Substitutions in an antibody Fv against a HIT family protein

The target was a HIT family protein from Aestuariimicrobium.

Target sequence: MSMEGCIFCRIVKGDVPAREVFRDDTAVAFLDLSPKSPGHTLVVPTTHTENLTSEPAGLALMADAVTTVARTITDRLGASGVTAQINSGAAAGQEVFHLHVHLIPRYQPGQSPRGGPDEMLTQLLGS

Starting Fv, with its heavy (H:) and light (L:) chains each numbered sequentially: VH: QVQLVQSGAEVKKPGASVKVSCKASGYTFLESEMHWVRQAPGQGLEWMGRISVLYGITKYAPRLQDRVTMTRDTSTSTVYMELSSLRSEDTAVYYCASHQGYDLYWGQGTTVTVSS VL: DVVMTQSPLSLPVTLGQPASISCKSSQSMLDDDGFTNLNWFQQRPGQSPRRLIYQNDKRSPGVPDRFSGSGSGTDFTLKISRVEAEDVGVYYCLQSSDKPDLFGQGTRLEIK

Structure prediction before any mutation:
Amino acid sequence: MSMEGCIFCRIVKGDVPAREVFRDDTAVAFLDLSPKSPGHTLVVPTTHTENLTSEPAGLALMADAVTTVARTITDRLGASGVTAQINSGAAAGQEVFHLHVHLIPRYQPGQSPRGGPDEMLTQLLGS
Amino acid sequence: QVQLVQSGAEVKKPGASVKVSCKASGYTFLESEMHWVRQAPGQGLEWMGRISVLYGITKYAPRLQDRVTMTRDTSTSTVYMELSSLRSEDTAVYYCASHQGYDLYWGQGTTVTVSS
Amino acid sequence: DVVMTQSPLSLPVTLGQPASISCKSSQSMLDDDGFTNLNWFQQRPGQSPRRLIYQNDKRSPGVPDRFSGSGSGTDFTLKISRVEAEDVGVYYCLQSSDKPDLFGQGTRLEIK
């Protein structure tokens, strides 16, 4: 179910613009607007669920998408690793109550890709 | 050319409210996170809070949380900071600052003077 | 509550000499995602602030390489390898973790 007041539901519907990296029937992935590192990506399920403990179990629904996007980050941006983080509940720092996985690229010194979010999107989408 | 243009100086009495505007141009307003920082005369910088423009999510400094409200108007690319129940110690220059990715841009500042 | 303490508060420096500014926090600046969200800002007289360093040791675009940041945990340092006349101003550290941001009280750099 989508929620009319949920900004991530609007991104899933295509009503609000995002720099989309991945989309299928289970998940949408898009660049974070306040990235911790180049290519910081959010993965959200297409079905609205608030957090890890909510029904339906959104993480299970999008597990393949999370793996695919993490691999894309590694392959296309040259990340040496990817931190996967979920903030479940306000006490854990969750601010948007639609489940999302942060995929935060990690780079060796001097290996960080150059450019802003448009350049990151271009690289992640490939040629 | 990124620009943040703030509203003009204000003189207020104790107990009143002030609303400072920050109009953005030269970048994608919806993708920004707008911060407000103030500086009392001869003093350092104090972070007041921020609003994520696209998400509409606010976070305020605990000392100001009961008195500050930040809003945005996407049709005019403008963010507002309203501070209520003004006191003389609220006399300061108020800056807006915009994060877009790793870039940070500042407004020119708005002087608010609170005196009886 | 977190407290950000800078030293010295006033720093007279001879042109061309190095300068070092310390920032201490009352709690670790390492976020749970492994990033150290410590920033350094410069405010020249009569101007808006400008960010020099983010994430402890990364220079913002356009910042000269004579500025460098270092440190870990609770203790952080901004270094200027050779002070130039344009470096006069007040320098602030800022923690920008998942919690509300906090500035240090500032260090005023002056040319002797």

Nothing was measured in a laboratory, so every structure and outcome here is a computed prediction.

The first mutant combined L to E at position H:54 with Y to L at position H:55, which left a far weaker predicted binder than the starting design. Both positions lie in CDR-H2, where H:L54 had rested on the target's I7, V16 and L33, and H:Y55 on its I7, F8 and L33. The mutant could not be placed reliably on the target, so its contacts are unknown. A charge facing this hydrophobic patch and the loss of an aromatic ring could each have been costly. The starting design was kept.

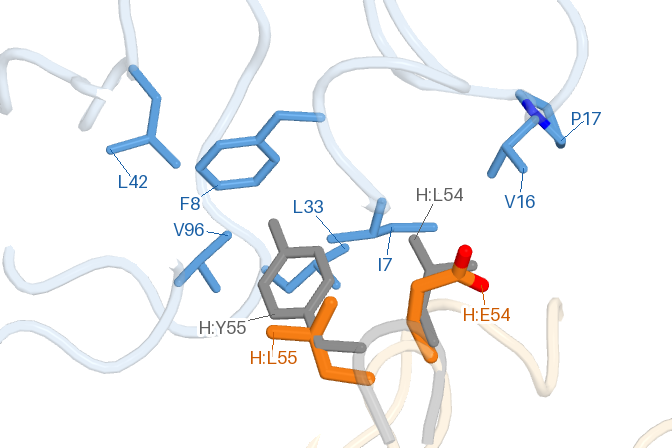
L to E at H:54 and Y to L at H:55 near target I7, F8, V16 and L33, with old side chains in gray, new ones in orange and target residues in blue. Only one of the repeated predictions is pictured each time, with dashes for its possible hydrogen bonds; the discussion ignores those that don't recur across predictions.

After K to D at position H:59, the binder was predicted to hold the target more loosely than the starting design did. This CDR-H2 lysine had only grazed the target's E95, but the aspartate put a second negative charge close to that glutamate. Repulsion is the likely explanation, and it suggests that even a marginal contact deserves a check of its charges. The lysine stayed.

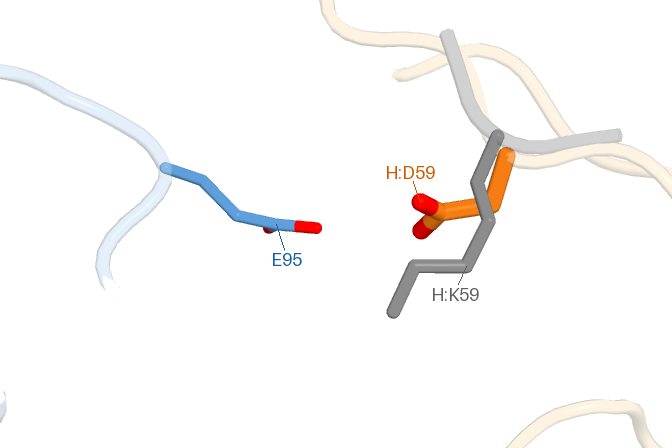
K to D at H:59 beside target E95.

With D to N at position L:32, predicted affinity rose relative to the starting design. Both side chains merely brushed the target's Q85, so the contacts do not explain the gain. Asparagine keeps roughly the shape of aspartate without its charge, and removing one of three consecutive acids in CDR-L1 may have helped. This mutant became the best design so far.

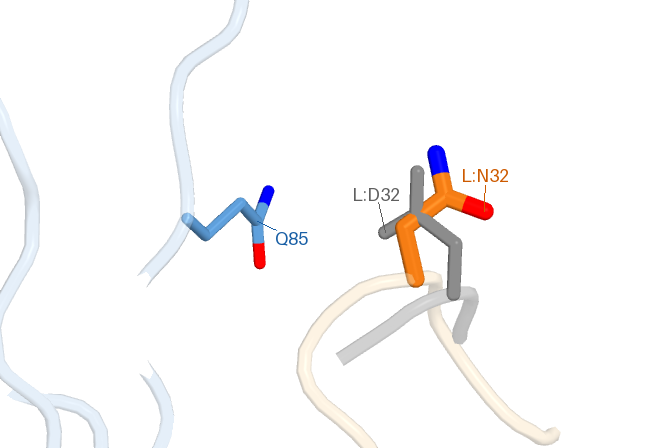
D to N at L:32 beside target Q85.

In the model, L to M at position H:54 together with D to E at position L:33 left binding essentially unaffected. H:M54 kept the leucine's contacts with target V16 and L33 and also reached I7. In CDR-L1, L:E33 preserved the salt bridge to target K36 and the backbone hydrogen bond to R106. It traded packing on K36 for packing on Q85 and I104 and a hydrogen bond to Q85, while neighboring L:G34 lost its backbone hydrogen bond to R106. The new contacts brought no net benefit, and neither substitution was kept.

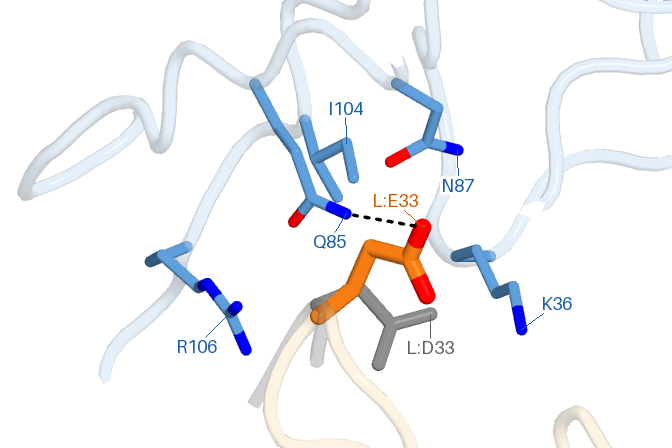
D to E at L:33 with target K36, Q85, I104 and R106.

The mutant with L to P at position H:54 and I to L at position H:57 had a lower estimated affinity than the best design so far. Proline retained target L33 but lost V16, and H:L57 gave up the isoleucine's packing on E95 for a glancing contact with V96. CDR-H1 contacts shifted too: H:L30 picked up target P17, while H:E31 exchanged packing on L33 for packing on R19 and came near the like-charged D118. The L:G34 hydrogen bond to R106 also disappeared. Proline's constrained backbone may have disturbed the fit, but the two substitutions cannot be separated, and both were discarded.

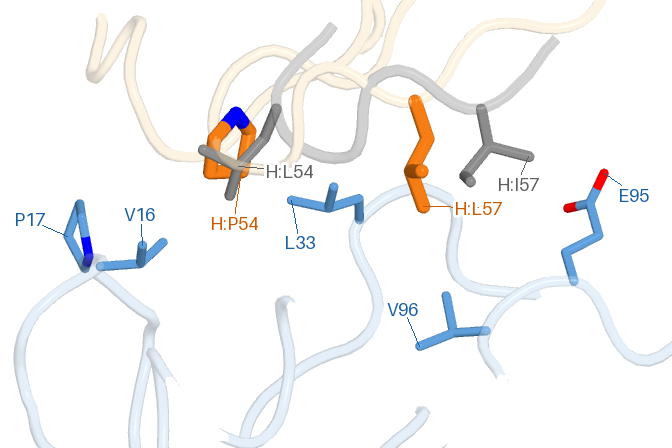
L to P at H:54 and I to L at H:57 with target V16, L33, E95 and V96.

Pairing G to M at position H:101 with N to Y at position L:32 gave an equally good binder in the prediction. The CDR-H3 glycine had made no lasting contact, whereas methionine lay against target P35, G116 and P117. However, H:Y102 next door lost its own packing on P35, so the methionine may partly have displaced a useful contact. L:Y32 skimmed Q85 just as the asparagine had. The pair was not carried forward.

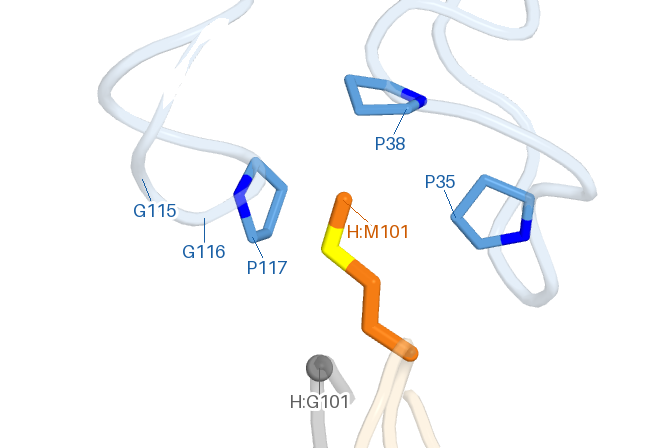
G to M at H:101 with target P35, G116 and P117.

After L to M at position H:54 alone, the modelled binder held on about as tightly as the best design so far. This time methionine packed only on target L33, where leucine had covered both V16 and L33. A flexible hydrophobic side chain was apparently an adequate substitute even without V16. Leucine was retained.

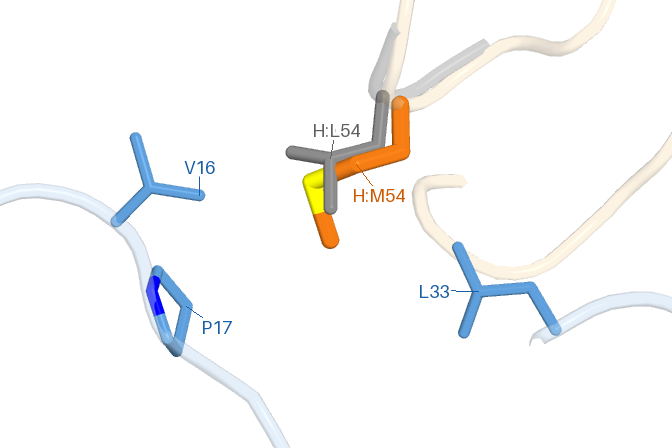
L to M at H:54 with target V16, P17 and L33.

With G to L at position H:56 and Q to Y at position H:100, predicted affinity was raised above that of the best design so far. Position H:56, in CDR-H2, had no steady contact before or after. In CDR-H3, the glutamine had also stood clear of the target, and the tyrosine only just reached R19. So little contact does not account for the improvement. An effect on loop shape is possible, but neither substitution can be credited individually. Both were carried forward in the new best design so far.

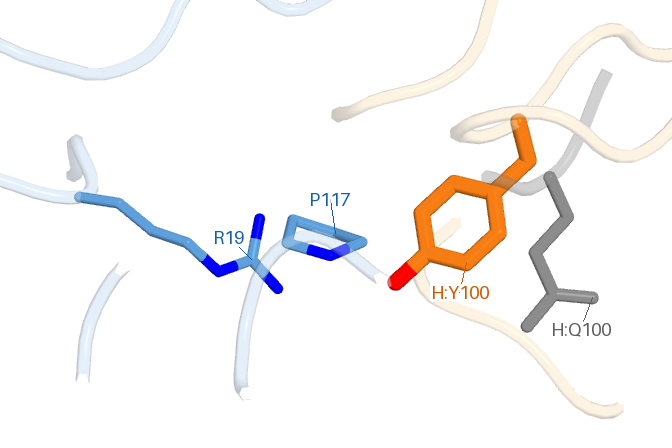
Q to Y at H:100 with target R19 and P117.

According to the prediction, D to N at position L:31 made no real difference to binding. This CDR-L1 aspartate had formed a salt bridge with target K36 in the starting design, but by now it touched the lysine only lightly, as did the asparagine. Its charge was probably dispensable because L:D33 still paired with K36. The aspartate remained in place.

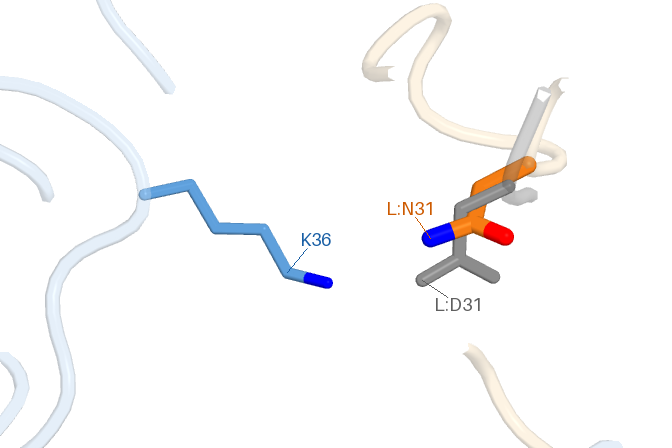
D to N at L:31 beside target K36.

For F to N at position L:35, estimated affinity was far lower than that of the best design so far. The CDR-L1 phenylalanine had packed against target K36, I104 and R106. Asparagine replaced all of this with a hydrogen bond to R106, and L:D98 in CDR-L3 regained a salt bridge to K36. Lysine and arginine have long nonpolar stems, which together with an isoleucine make a good surface for a ring. The polar contacts apparently could not make up for uncovering it, and phenylalanine was kept.

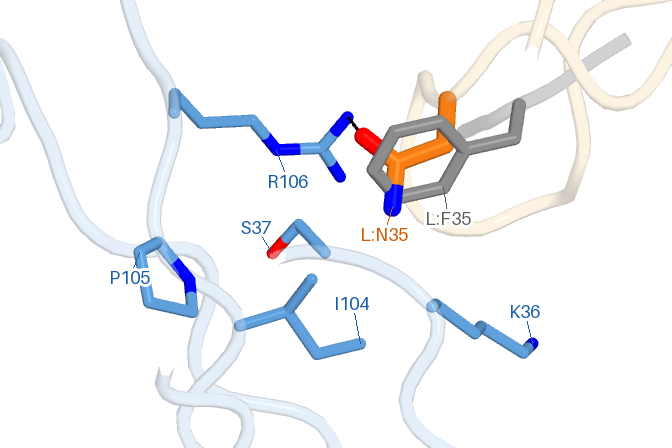
F to N at L:35 with target K36, I104 and R106.

Combining L to Q at position H:54 with I to N at position H:57 left a much weaker predicted binder. H:Q54 held on to target L33 but not V16. H:N57 hydrogen-bonded to the backbone of E95, where isoleucine had packed against that residue. Both substitutions replaced hydrocarbon with an amide, which is costly to strip of water. That may explain the drop, though each one's share is unknown. Neither was kept.

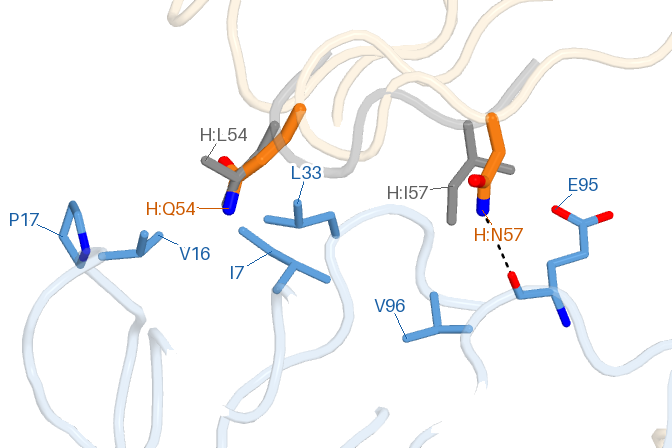
L to Q at H:54 and I to N at H:57 with target V16, L33 and E95.

After L to N at position L:38, the binder's predicted hold was looser than that of the best design so far. Neither side chain made steady contact with the target, yet the interface changed. H:R50 lost its salt bridge to target E95, L:Q55 lost its hydrogen bond to the K36 backbone, and L:D33 stopped packing on K36. In exchange, H:L54 reached I7, L:D33 reached I104 and L:D31 bridged to K36. The leucine probably supports CDR-L1 from within the antibody, and it was retained.

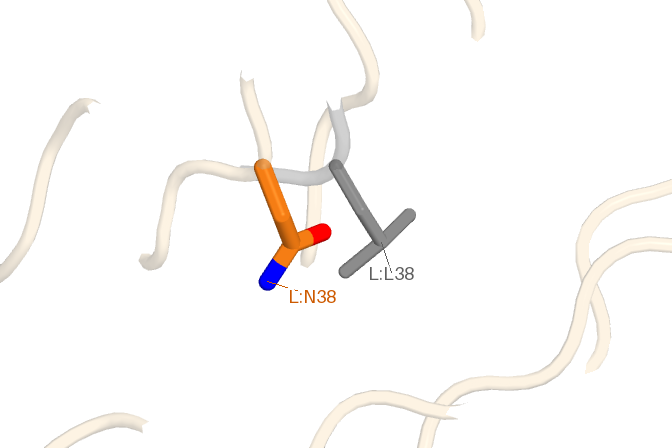
L to N at L:38, with no target residue close enough to be drawn.

With L to N at position H:30, predicted affinity was neither raised nor lowered appreciably. Both side chains made only passing contact with target L33. The same substitution that had hurt at L:38 was tolerated here, presumably because this CDR-H1 position sits at the rim and bears little load. The best design so far was unchanged.

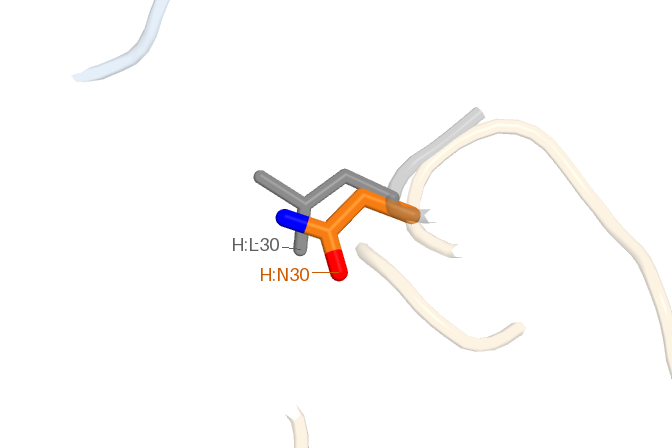
L to N at H:30, with no target residue near enough to be shown.

In the model, L to N at position H:54 with Y to F at position H:55 greatly decreased binding. H:F55 kept the tyrosine's contacts with target I7, F8 and L33 and added I11. H:N54 left V16 and L33 and instead hydrogen-bonded to the backbone of P17. Since the ring's packing survived, the asparagine is the likelier cause, although neither substitution was tested alone. Both were dropped.

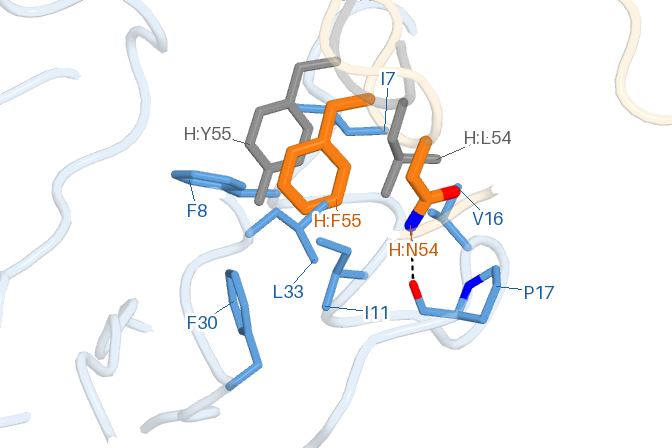
L to N at H:54 and Y to F at H:55 with target I7, F8, I11, V16, P17 and L33.

The estimated affinity of the mutant with F to L at position L:35 fell below that of the best design so far. Leucine still packed on target K36 and R106 but no longer on I104. The loss was smaller than with asparagine, which suggests that nonpolar character does part of the job and the broad ring does the rest. Phenylalanine again stayed.

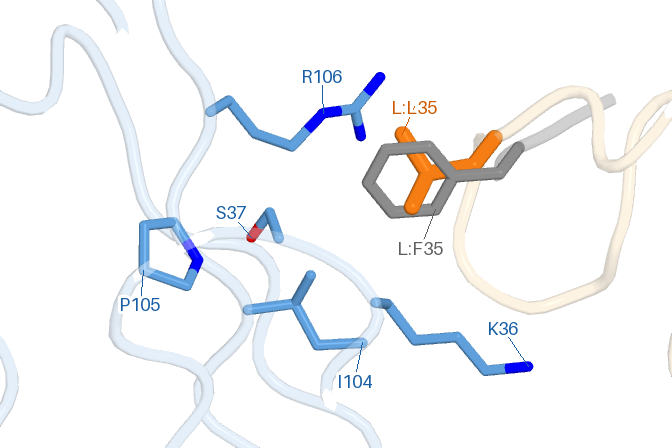
F to L at L:35 with target K36, I104 and R106.

Substituting L to I at position H:54 gave a weaker binder in the prediction. Isoleucine kept target V16 but lost L33, the reverse of what methionine had done without penalty. Isoleucine is as hydrophobic as leucine but branches closer to the backbone, so shape probably mattered. L33 appears to be the more important partner, although touching it had not saved the proline and glutamine double mutants. Leucine was kept.

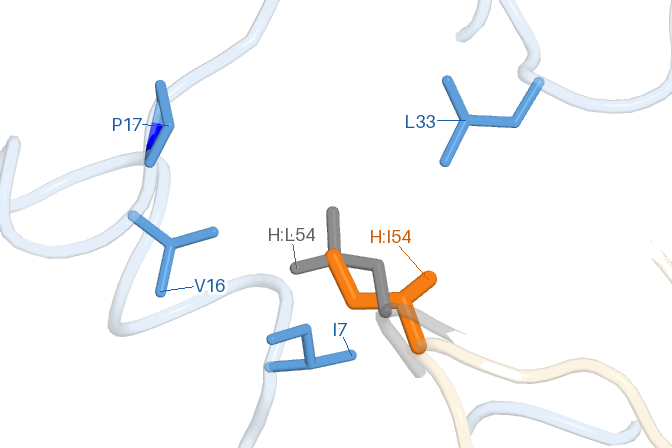
L to I at H:54 with target V16 and L33.

After Y to F at position H:102 and D to S at position L:101, the binder was predicted to hold on more tightly than the best design so far. The CDR-H3 tyrosine had packed on target P35 and S37 and hydrogen-bonded to the S37 backbone. Phenylalanine gave up that bond but lay along P35, K36, S37 and P38, a proline-flanked stretch well suited to a flat ring. Position L:101, in CDR-L3, had no steady contact with either side chain. Broader packing is a plausible reason for the gain, but removing the acid may have contributed indirectly. Both substitutions were kept.

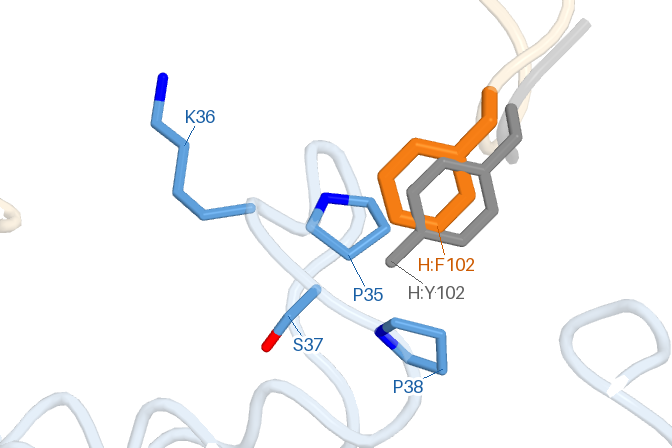
Y to F at H:102 with target P35, K36, S37 and P38.

That mutant was the best design overall, with a reliably modelled interface and far stronger predicted binding than the starting Fv. It differed from the start at H:L56, H:Y100, H:F102, L:N32 and L:S101.

Final design: VH: QVQLVQSGAEVKKPGASVKVSCKASGYTFLESEMHWVRQAPGQGLEWMGRISVLYLITKYAPRLQDRVTMTRDTSTSTVYMELSSLRSEDTAVYYCASHYGFDLYWGQGTTVTVSS VL: DVVMTQSPLSLPVTLGQPASISCKSSQSMLDNDGFTNLNWFQQRPGQSPRRLIYQNDKRSPGVPDRFSGSGSGTDFTLKISRVEAEDVGVYYCLQSSDKPSLFGQGTRLEIK

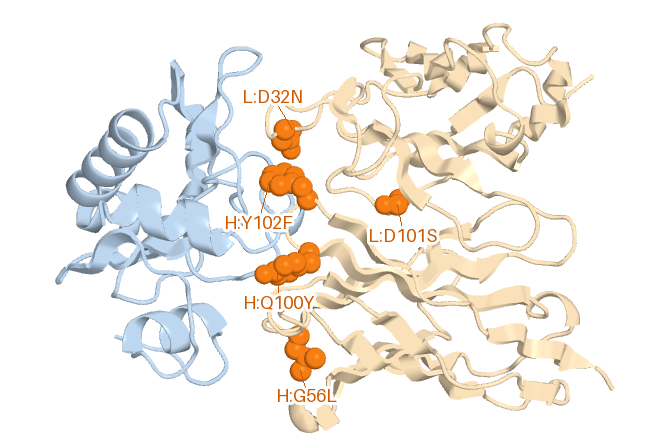
The whole final complex, with the target in pale blue, the binder in pale orange and the side chains that differ from the start as orange spheres.

For this target, the predictions favor nonpolar packing in three places. The patch formed by target I7, F8, V16 and L33 suited leucine or methionine at H:54, beside an aromatic ring at H:55. The surface of target K36, I104 and R106 suited phenylalanine at L:35. The target loop from P35 to P38 accommodated a ring at H:102, with phenylalanine in the best design. Around these, the models retained an acid at H:31 facing target R19, an acid at L:33 facing K36, H:R50 and H:I57 against E95, and the hydrogen bond from L:Q55 to the K36 backbone, though the individual worth of these contacts was not isolated.

The predictions also favor a neutral residue over aspartate at L:32, and keeping leucine at L:38 despite its distance from the target. They argue against an acid at H:59, a smaller side chain at L:35, and isoleucine at H:54, with proline and polar residues there also suspect on the evidence of double mutants. Above all, they discourage trading a well-packed hydrophobic side chain for a small polar one merely to gain a hydrogen bond.